The target was a DUF3301 domain-containing protein from a Gammaproteobacteria bacterium.

Target sequence: MNALTFLFALAILVWFWQNSLRFREYAVQKCKTVCRDMDLQLLDETVALHKFTLARDGSRQIKILRRYHFEFSLQGYDRYEGSITFLGQGVDHIQLDHPEGQIIMHHDQIKVLH

Starting antibody Fv, numbered sequentially along each chain: VH: QVQLVQSGAEVKKPGSSVKVSCKASGGRFKIFAISWVRQAPGQGLEWMGWILALLDTTNYAQKFQGRVIITADESSNTAYMELNSLKSEDTAVYYCAKDGSIEIYRSGPSLDLDFNIWGQGTMVTVSS VL: DIVLTQTPLSLPVSLGDQASISCRSSQSVVDSNGDTLFHWYLQKPGQSPKLLIYKVSNRYSGVPDRFSGSGSGTDFTLKISRVEAEDLGVYFCSQTDYNNTATFGAGTKLELK

The two are predicted to dock like this:
């Protein structure tokens, strides 16, 4: 492997790292907005990527599926789990395991073809 | 666990209105649909409508459209059902009930209407 | 509008008997997740209804194992393997339609012979 090939591979890795950091910040902001609308407190440090794969959207285009898990609080001392799933750059759905019942918020333009 | 406590029994004359309250305790109702279901003496259950305060949306059974108004006060964690132009056949026990889980789309909510928590019921008697 | 037809309307039993209550819907409704939004409730004398079974076959929290739900399409059944005194009352089926509205069956009174 010559030096040029190594430098190109390194540049790709740096690009993926940078892109991943930007997307996590995007995911945090989306989670914050949803939690605020429901009088919930997002625990920012808990937002973590748990699934990264390829999937088809409703128009049959292949897009990157990213699922982040996060935790939220009702009263500041309690913790409950949630997830946000992205298909490409758009939110596919958000799930909250609220103690009073499960809440799922969908983007209704997304279809899973089987 | 959430509990639903309703206002007390009422006796009304035909042509008047009634407003029944349903206060949630032990949790917030705003993120779940609250339905109203009535039961005439010795009869079955009849769904009247729901409110989802989170989305500021309501849905009424066709039979009650135009006579029923379901509202919510988020500050008091209380839902209200107002039934207008009362008739003797409106004599019933009125229940509020909480939906279990919800799904929300940009086009609107999709509700299971699996009523997992019920209020104690409010007897409304319409007599002359 | 969905119409739910429960049979029988009255079901006399002895304690320890198996009981079976049927509910037929005028139309089949399946949500976008593939779930059938069909539920069962028990109303004991002088009490509010209580959820027993949701989405055809799922027992609600605290509901004993002797209760089971089954069915598909338009035909649904609630079974009680061994009737106990606390099981007496009126059983209602319910179905949710695509318009976020609920319909109840007329009820089945489970009572002692």
């Amino acid at each position: 492997m010559n030096a040029l090939t190594f430098l190109f591979a390194l540049a790709i890795l740096v690009w993926f790292w940078q892109n991943s950091l930007r997307f996590r910040e995007y995911a945090v902001q989306k989670c914050k907005t949803v939690c605020r609308d429901m009088d919930l407190q997002l625990l920012d440090e808990t937002v973590a990527l748990h699934k990264f794969t390829l999937a088809r959207d409703g128009s049959r285009q292949i897009k990157i599926l990213r699922r982040y898990h996060f935790e939220f609080s009702l009263q500041g001392y309690d913790r409950y789990e949630g997830s946000i799933t992205f298909l490409g750059q758009g939110v596919d759905h958000i799930q909250l395991d609220h103690p009073e019942g499960q809440i799922i918020m969908h983007h209704d333009q997304i279809k899973v073809l089987h | 666990q959430v509990q639903l406590v309703q206002s007390g029994a009422e006796v009304k004359k035909p042509g008047s209105s009634v407003k029944v309250s349903c206060k949630a305790s032990g949790g917030r109702f705003k993120i779940f649909a609250i339905s109203w279901v009535r039961q005439a003496p010795g009869q079955g259950l009849e769904w009247m409508g729901w409110i989802l305060a989170l989305l500021d949306t309501t849905n009424y059974a066709q039979k009650f459209q135009g006579r029923v108004i379901i509202t919510a006060d988020e500050s008091s964690n209380t839902a209200y059902m107002e039934l207008n132009s009362l008739k003797s056949e409106d004599t019933a026990v009125y229940y509020c009930a909480k939906d279990g889980s919800i799904e929300i789309y940009r086009s609107g909510p999709s509700l299971d209407l699996d009523f997992n928590i019920w209020g104690q019921g409010t007897m409304v008697t319409v007599s002359s | 509008d969905i119409v739910l037809t429960q049979t029988p309307l009255s079901l006399p039993v002895s304690l320890g008997d198996q009981a079976s209550i049927s509910c037929r819907s005028s139309q089949s409704v399946v949500d976008s997740n593939g779930d059938t939004l069909f539920h069962w409730y028990l109303q004991k004398p002088g009490q509010s209804p209580k959820l027993l079974i949701y989405k055809v076959s799922n027992r609600y929290s605290g509901v004993p194992d002797r209760f089971s739900g089954s069915g598909s399409g338009t035909d649904f059944t609630l079974k009680i393997s061994r009737v106990e005194a606390e099981d007496l009352g009126v059983y209602f089926c319910s179905q949710t339609d695509y318009n976020n509205t609920a319909t109840f069956g007329a009820g089945t009174k489970l009572e002692l012979k």

None of these binders was made or assayed; all structures and outcomes are computed predictions.

The first mutation, heavy G27S, strengthened predicted binding and was kept. In CDR-H1, Gly27 had made no steady target contact, whereas serine grazed target Leu74, His98 and Glu100. Heavy Lys30 also gained a hydrogen bond to the backbone of target Asp37. With such light direct contact, serine may have helped by making the loop less flexible.

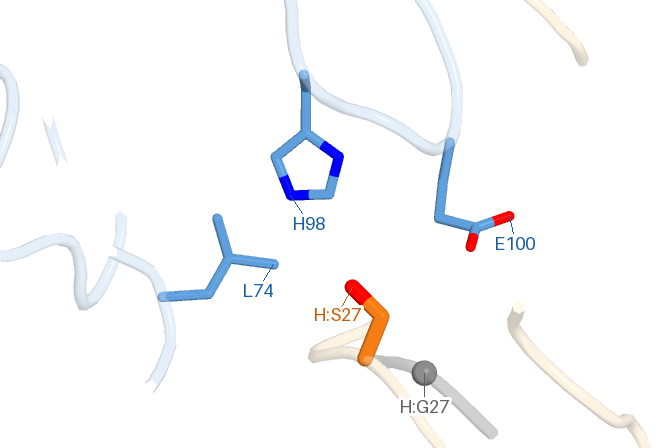
Heavy G27S is shown with the old side chain in gray, the new one in orange, and target Leu74, His98 and Glu100 in blue. Throughout, dashed lines are the polar contacts of just the one model drawn; the discussion ignores those that don't recur across predictions.

Heavy G100P, in CDR-H3, ranked about level with the best design so far and was not adopted. Proline retained glycine's faint contacts with target Glu100 and Gly101 and also brushed Gln102. Heavy Ser27 gained packing against target Glu100, but heavy Ser101 lost its hydrogen bond and packing with target Gln102, so the effects may have cancelled.

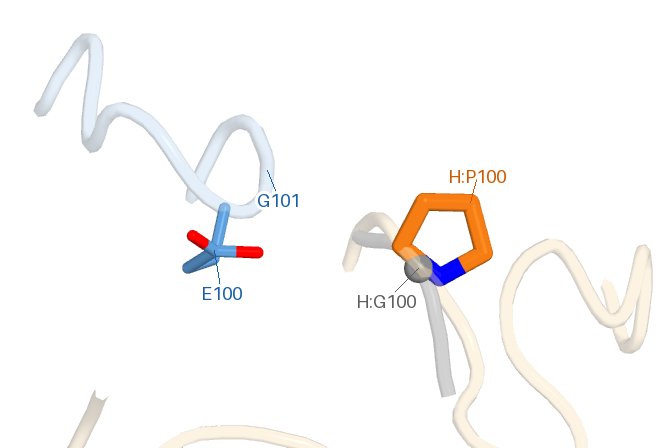
Heavy G100P is shown beside target Glu100 and Gly101.

Heavy R106K was predicted to be tolerated, without benefit, so arginine stayed. This CDR-H3 residue exchanged a salt bridge with target Asp108 for packing against target His107, suggesting that the ion pair was replaceable.

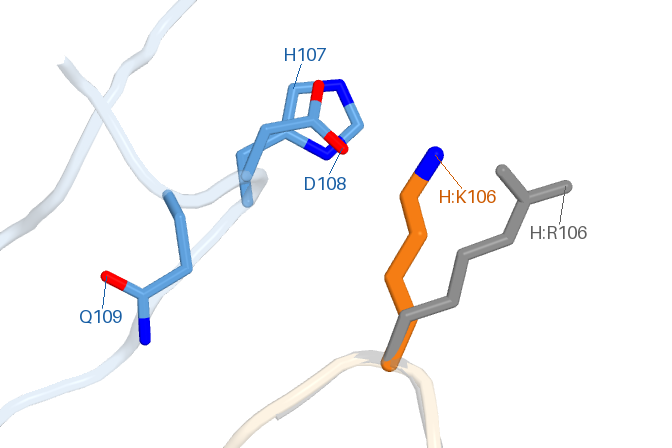
Heavy R106K appears with target His107, Asp108 and Gln109.

Heavy R28F/I104L produced a predicted gain, and both mutations were carried forward. In CDR-H1, Arg28 had formed a salt bridge with target Asp39; Phe28 instead lay against target Glu100. In CDR-H3, Leu104 preserved isoleucine's packing against target Met105 and its backbone hydrogen bonds with target Ile104 and His106. The gain came despite other losses, including the salt bridge from heavy Lys30 to target Asp39, and could not be assigned to either mutation alone.

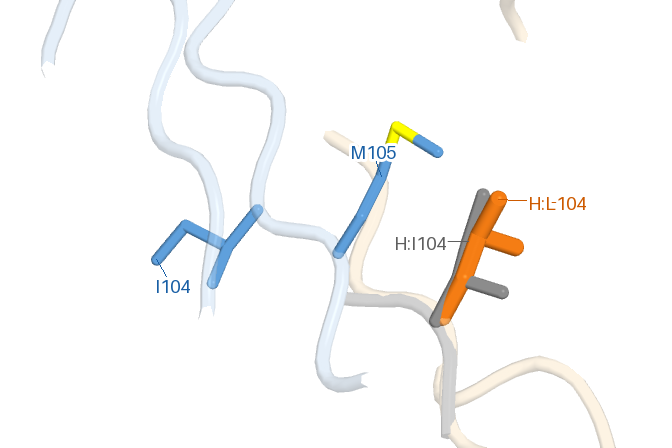
Heavy I104L is shown with target Ile104 and Met105.

With heavy F32M/light N100P, predicted binding was far weaker, and the pair was discarded. Heavy Phe32 in CDR-H1 had rested against target His98, Glu100, Gly101 and Ile103, while light Asn100 in CDR-L3 had no stable contact. The variant could not be placed reliably on the target. Either losing the aromatic ring or constraining the light-chain loop could have been responsible.

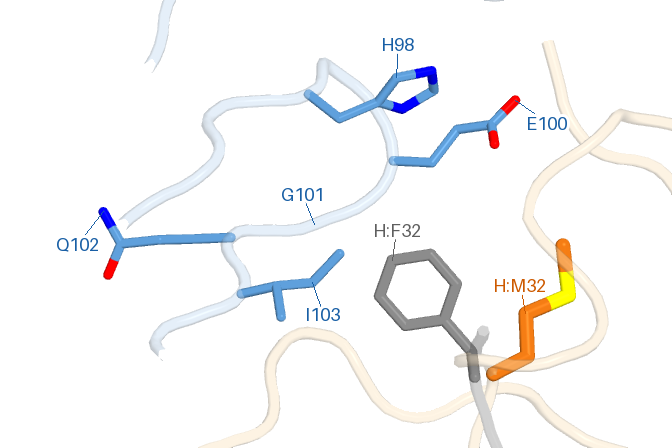
Heavy F32M is shown among target His98, Glu100, Gly101, Gln102 and Ile103.

Heavy E103Y ranked far worse and was rejected. The CDR-H3 glutamate had packed against target Ile104 and His106 and hydrogen-bonded to the histidine. No dependable complex emerged with tyrosine, whose bulky, neutral ring was probably a poor substitute for a flexible side chain ending in a good hydrogen-bond acceptor.

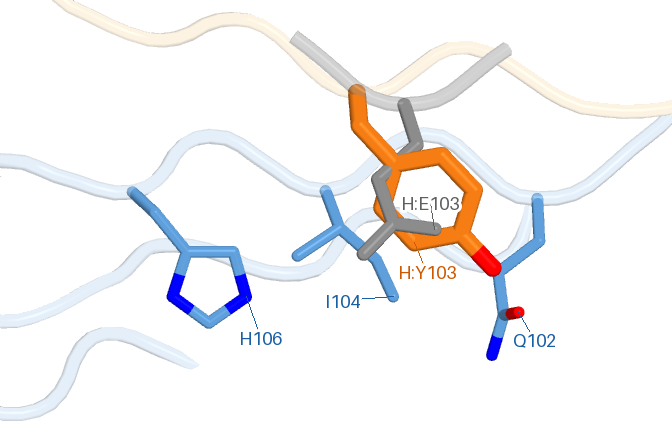
Heavy E103Y appears beside target Gln102, Ile104 and His106.

Heavy K30V/S101D with light Y98K caused a large predicted loss, and none was kept. The antibody adopted a different pose. In CDR-H1, Val30 packed against target Thr33 and bonded to target Asp37 through its backbone, where lysine had used its side chain. In CDR-H3, Asp101 lost serine's slight contact with target Gln102, while light Lys98 in CDR-L3 reached target His114, unlike the tyrosine before it. These contacts did not single out a cause.

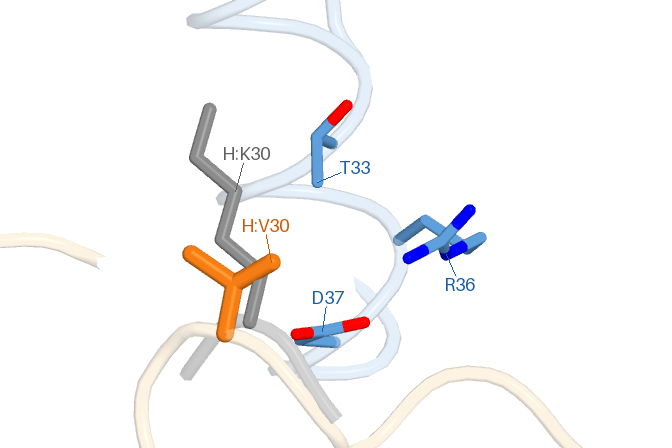
Heavy K30V is shown with target Thr33, Arg36 and Asp37, the old binder laid onto the new pose.

Heavy L54F/L104D was predicted to be severely damaging and was dropped. Leu54 in CDR-H2 had packed against target Met38, and heavy Leu104 against target Met105. The variant had no trustworthy binding geometry. Phenylalanine may have crowded the first methionine, or aspartate may have paid the cost of shedding water beside the second.

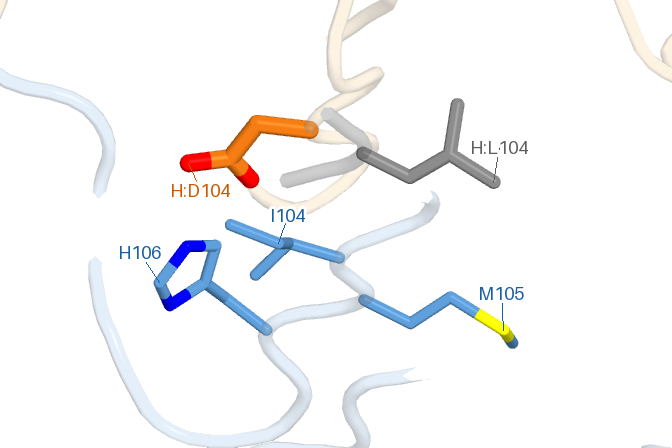
Heavy L104D is laid onto the earlier design's pose, near target Ile104, Met105 and His106.

Heavy Y105S weakened predicted binding, so tyrosine remained in CDR-H3. Serine still contacted target His106 and added a backbone hydrogen bond to target Gln109, but heavy Glu103 lost its packing against that histidine. The large ring probably supported this part of the interface better than a small polar group could.

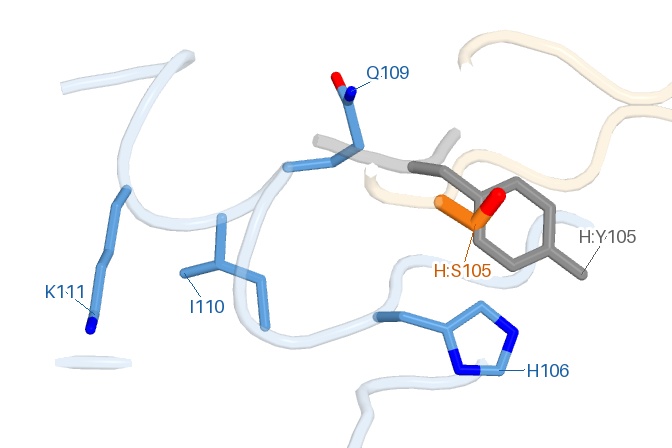
Heavy Y105S is shown with target His106, Gln109, Ile110 and Lys111.

Heavy F32I ranked far worse than the best design so far and was set aside. No convincing pose was found once phenylalanine, which had covered target His98, Glu100, Gly101 and Ile103, was replaced. Because isoleucine is also hydrophobic, this single mutation suggested that the ring's size and flat shape mattered.

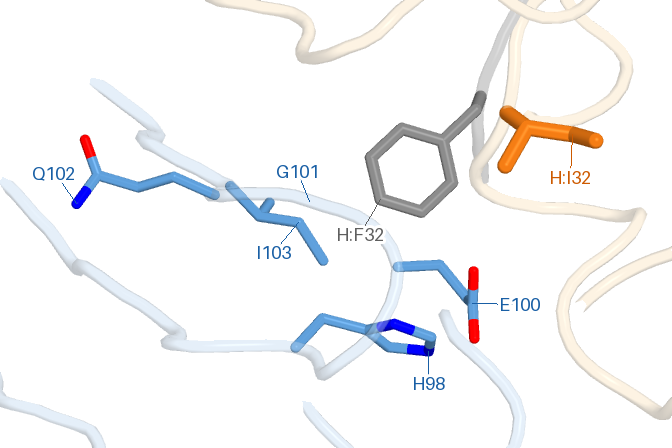
Heavy F32I is laid onto the earlier design's pose, with target His98, Glu100, Gly101, Gln102 and Ile103.

Heavy F32G/L104R brought a large predicted loss and was not retained. Glycine removed the same ring, while arginine put a charge where leucine had met hydrophobic target Met105. Both were plausible causes, but the modelled complex was too uncertain to reveal new contacts.

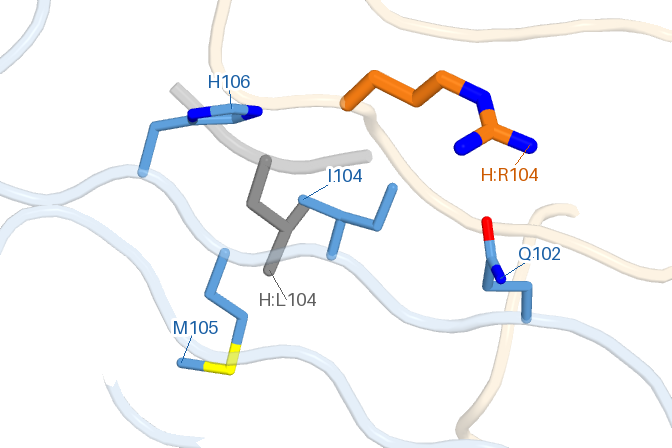
Heavy L104R is laid onto the earlier design's pose, with target Gln102, Ile104, Met105 and His106.

With heavy I31Y/G100P/R106P, the modelled interface improved, and this variant became the best design so far. In CDR-H1, Tyr31 kept isoleucine's packing against target Met38 and Ile103, added Leu74, and hydrogen-bonded to the backbone of target Met38 and Asp39. A ring tipped with a hydroxyl seemed well suited to a hydrophobic patch edged by polar backbone. In CDR-H3, Pro100 turned a glancing contact into a backbone hydrogen bond with target Gln102. Heavy Pro106 packed against target His107, whereas arginine had by then only skimmed Asp108 and Gln109.

The pose also shifted: heavy Phe28 gained target Leu74 and His98, while heavy Phe32 withdrew from target His98 and Glu100. The prolines may have stiffened CDR-H3 usefully, although G100P alone had been neutral earlier, and no single mutation could be credited.

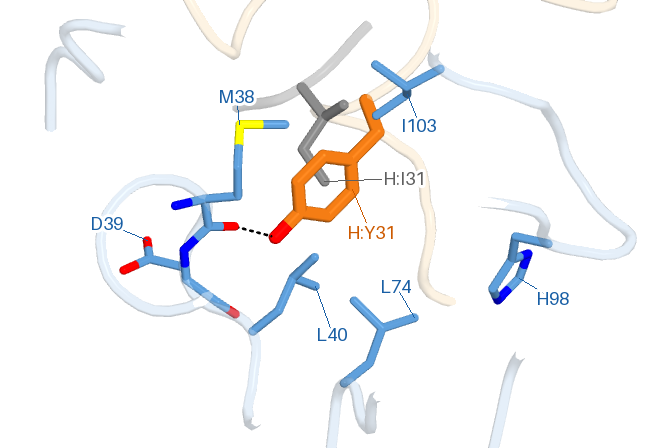
Heavy I31Y is shown among target Met38, Asp39, Leu40, Leu74, His98 and Ile103.

Heavy S110K left predicted binding essentially unchanged and was not adopted. Neither residue at this CDR-H3 position made lasting contact with the target, which probably explained the tolerance, although heavy Asp56 lost its packing against target Leu113.

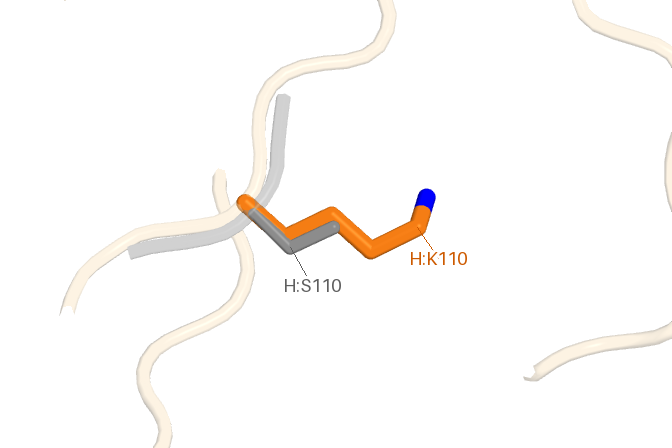
Heavy S110K is shown with no target residue close enough to be drawn.

Heavy F29E/A53I/E103M was predicted to be highly damaging and was rejected. Phe29 in CDR-H1 had only grazed target Glu100, and Ala53 in CDR-H2 had brushed target Leu113 and His114, while heavy Glu103 had hydrogen-bonded to target His106. No reliable pose remained. Losing that bond would fit the E103Y result, but the added charge or bulk could also have disturbed the other loops.

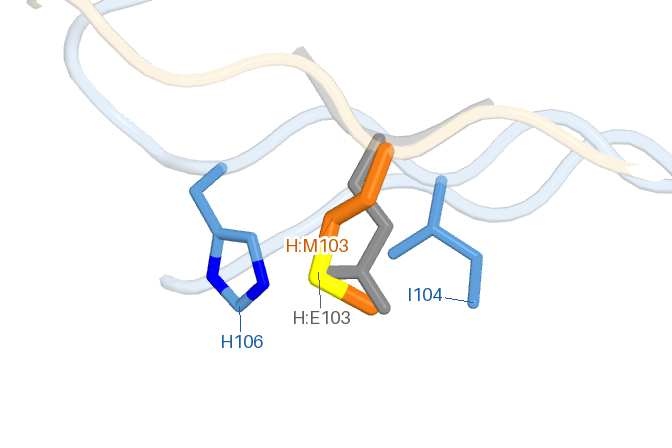
Heavy E103M appears with target Ile104 and His106.

With heavy L54G/D56I/Y105V, the modelled interface deteriorated sharply, and the variant was discarded. In CDR-H2, Gly54 gave up leucine's packing against target Met38 and Val112 and only skimmed Leu113, while Ile56 lost aspartate's contacts with target Leu113 and His114. Heavy Val105 still touched target His106 but lacked tyrosine's hydrogen bond to it, and its backbone bond moved from target His107 to Gln109. The pose shifted, perhaps because two loops lost support together.

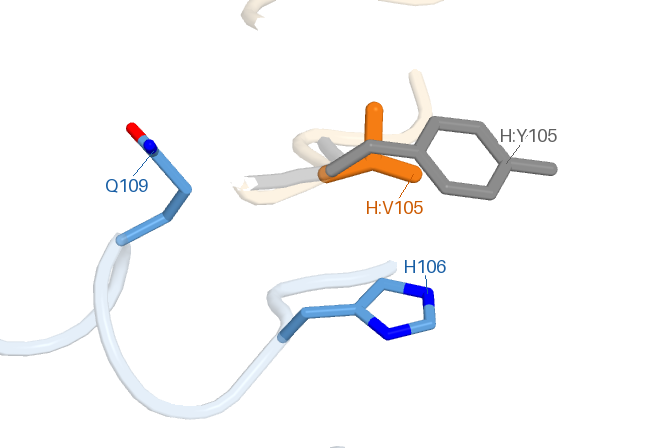
Heavy Y105V is shown with target His106 and Gln109, the old binder laid onto the new pose.

Heavy Y31K ranked worse, so tyrosine stayed. Lysine preserved packing against target Met38 and Ile103 and the hydrogen bond to the Met38 backbone, but lost the contacts with target Leu74 and Asp39. The salt bridge from heavy Lys30 to target Asp39, which had re-formed in the best design so far, also disappeared. A slender chain apparently filled this site less well than a ring.

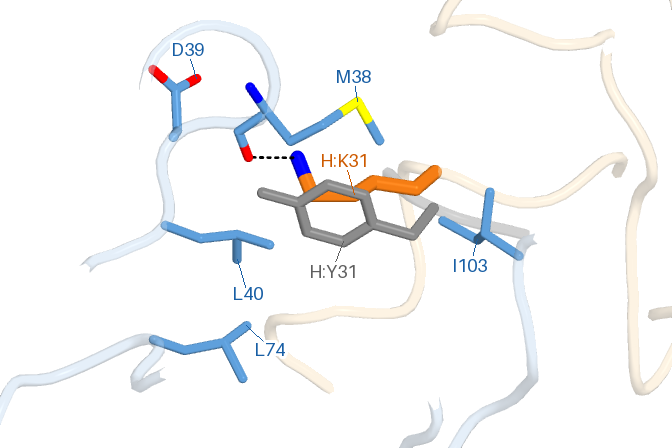
Heavy Y31K is shown with target Met38, Asp39, Leu40, Leu74 and Ile103.

The best design overall carried heavy G27S/R28F/I31Y/G100P/I104L/R106P and an unchanged light chain. It ranked far better than the start, with moderate confidence in its predicted interface.

Final sequence: VH: QVQLVQSGAEVKKPGSSVKVSCKASGSFFKYFAISWVRQAPGQGLEWMGWILALLDTTNYAQKFQGRVIITADESSNTAYMELNSLKSEDTAVYYCAKDPSIELYPSGPSLDLDFNIWGQGTMVTVSS VL: DIVLTQTPLSLPVSLGDQASISCRSSQSVVDSNGDTLFHWYLQKPGQSPKLLIYKVSNRYSGVPDRFSGSGSGTDFTLKISRVEAEDLGVYFCSQTDYNNTATFGAGTKLELK

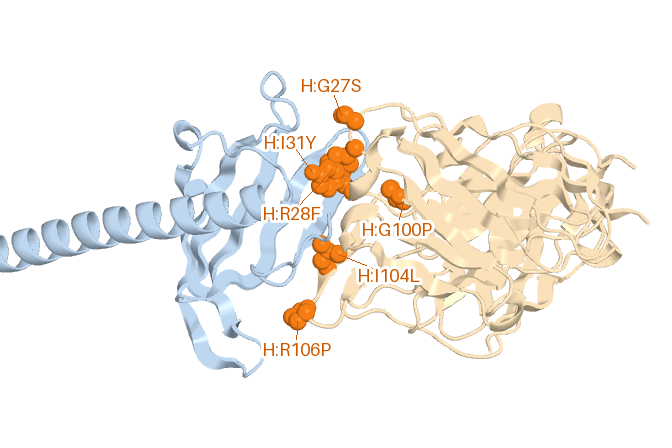
The final complex shows the target in pale blue, the binder in pale orange, and side chains that differ from the start as orange spheres.

The predictions favored a heavy-chain interface in which CDR-H3 Pro100, Ile102 and Leu104 paired their backbone with target Gln102, Ile104 and His106. Along this stretch, the preferred heavy side chains were glutamate at 103 and tyrosine at 105, both bonding to target His106, and a hydrophobic residue at 104 against target Met105. In CDR-H1, aromatic Phe28 and Tyr31 together covered target Met38, Leu74, His98 and Ile103, with heavy Lys30 beside target Asp39. CDR-H2 extended the contact through heavy Leu54 and Asp56 to the target's C-terminal tail.

The predictions also favored keeping heavy Phe32, although its direct contacts had receded in the final pose. Single mutations argued against isoleucine there, and against heavy Lys31, Tyr103 or Ser105. Charge at heavy 104 and replacement of heavy Leu54 also looked unfavorable, but that evidence came only from combined mutations.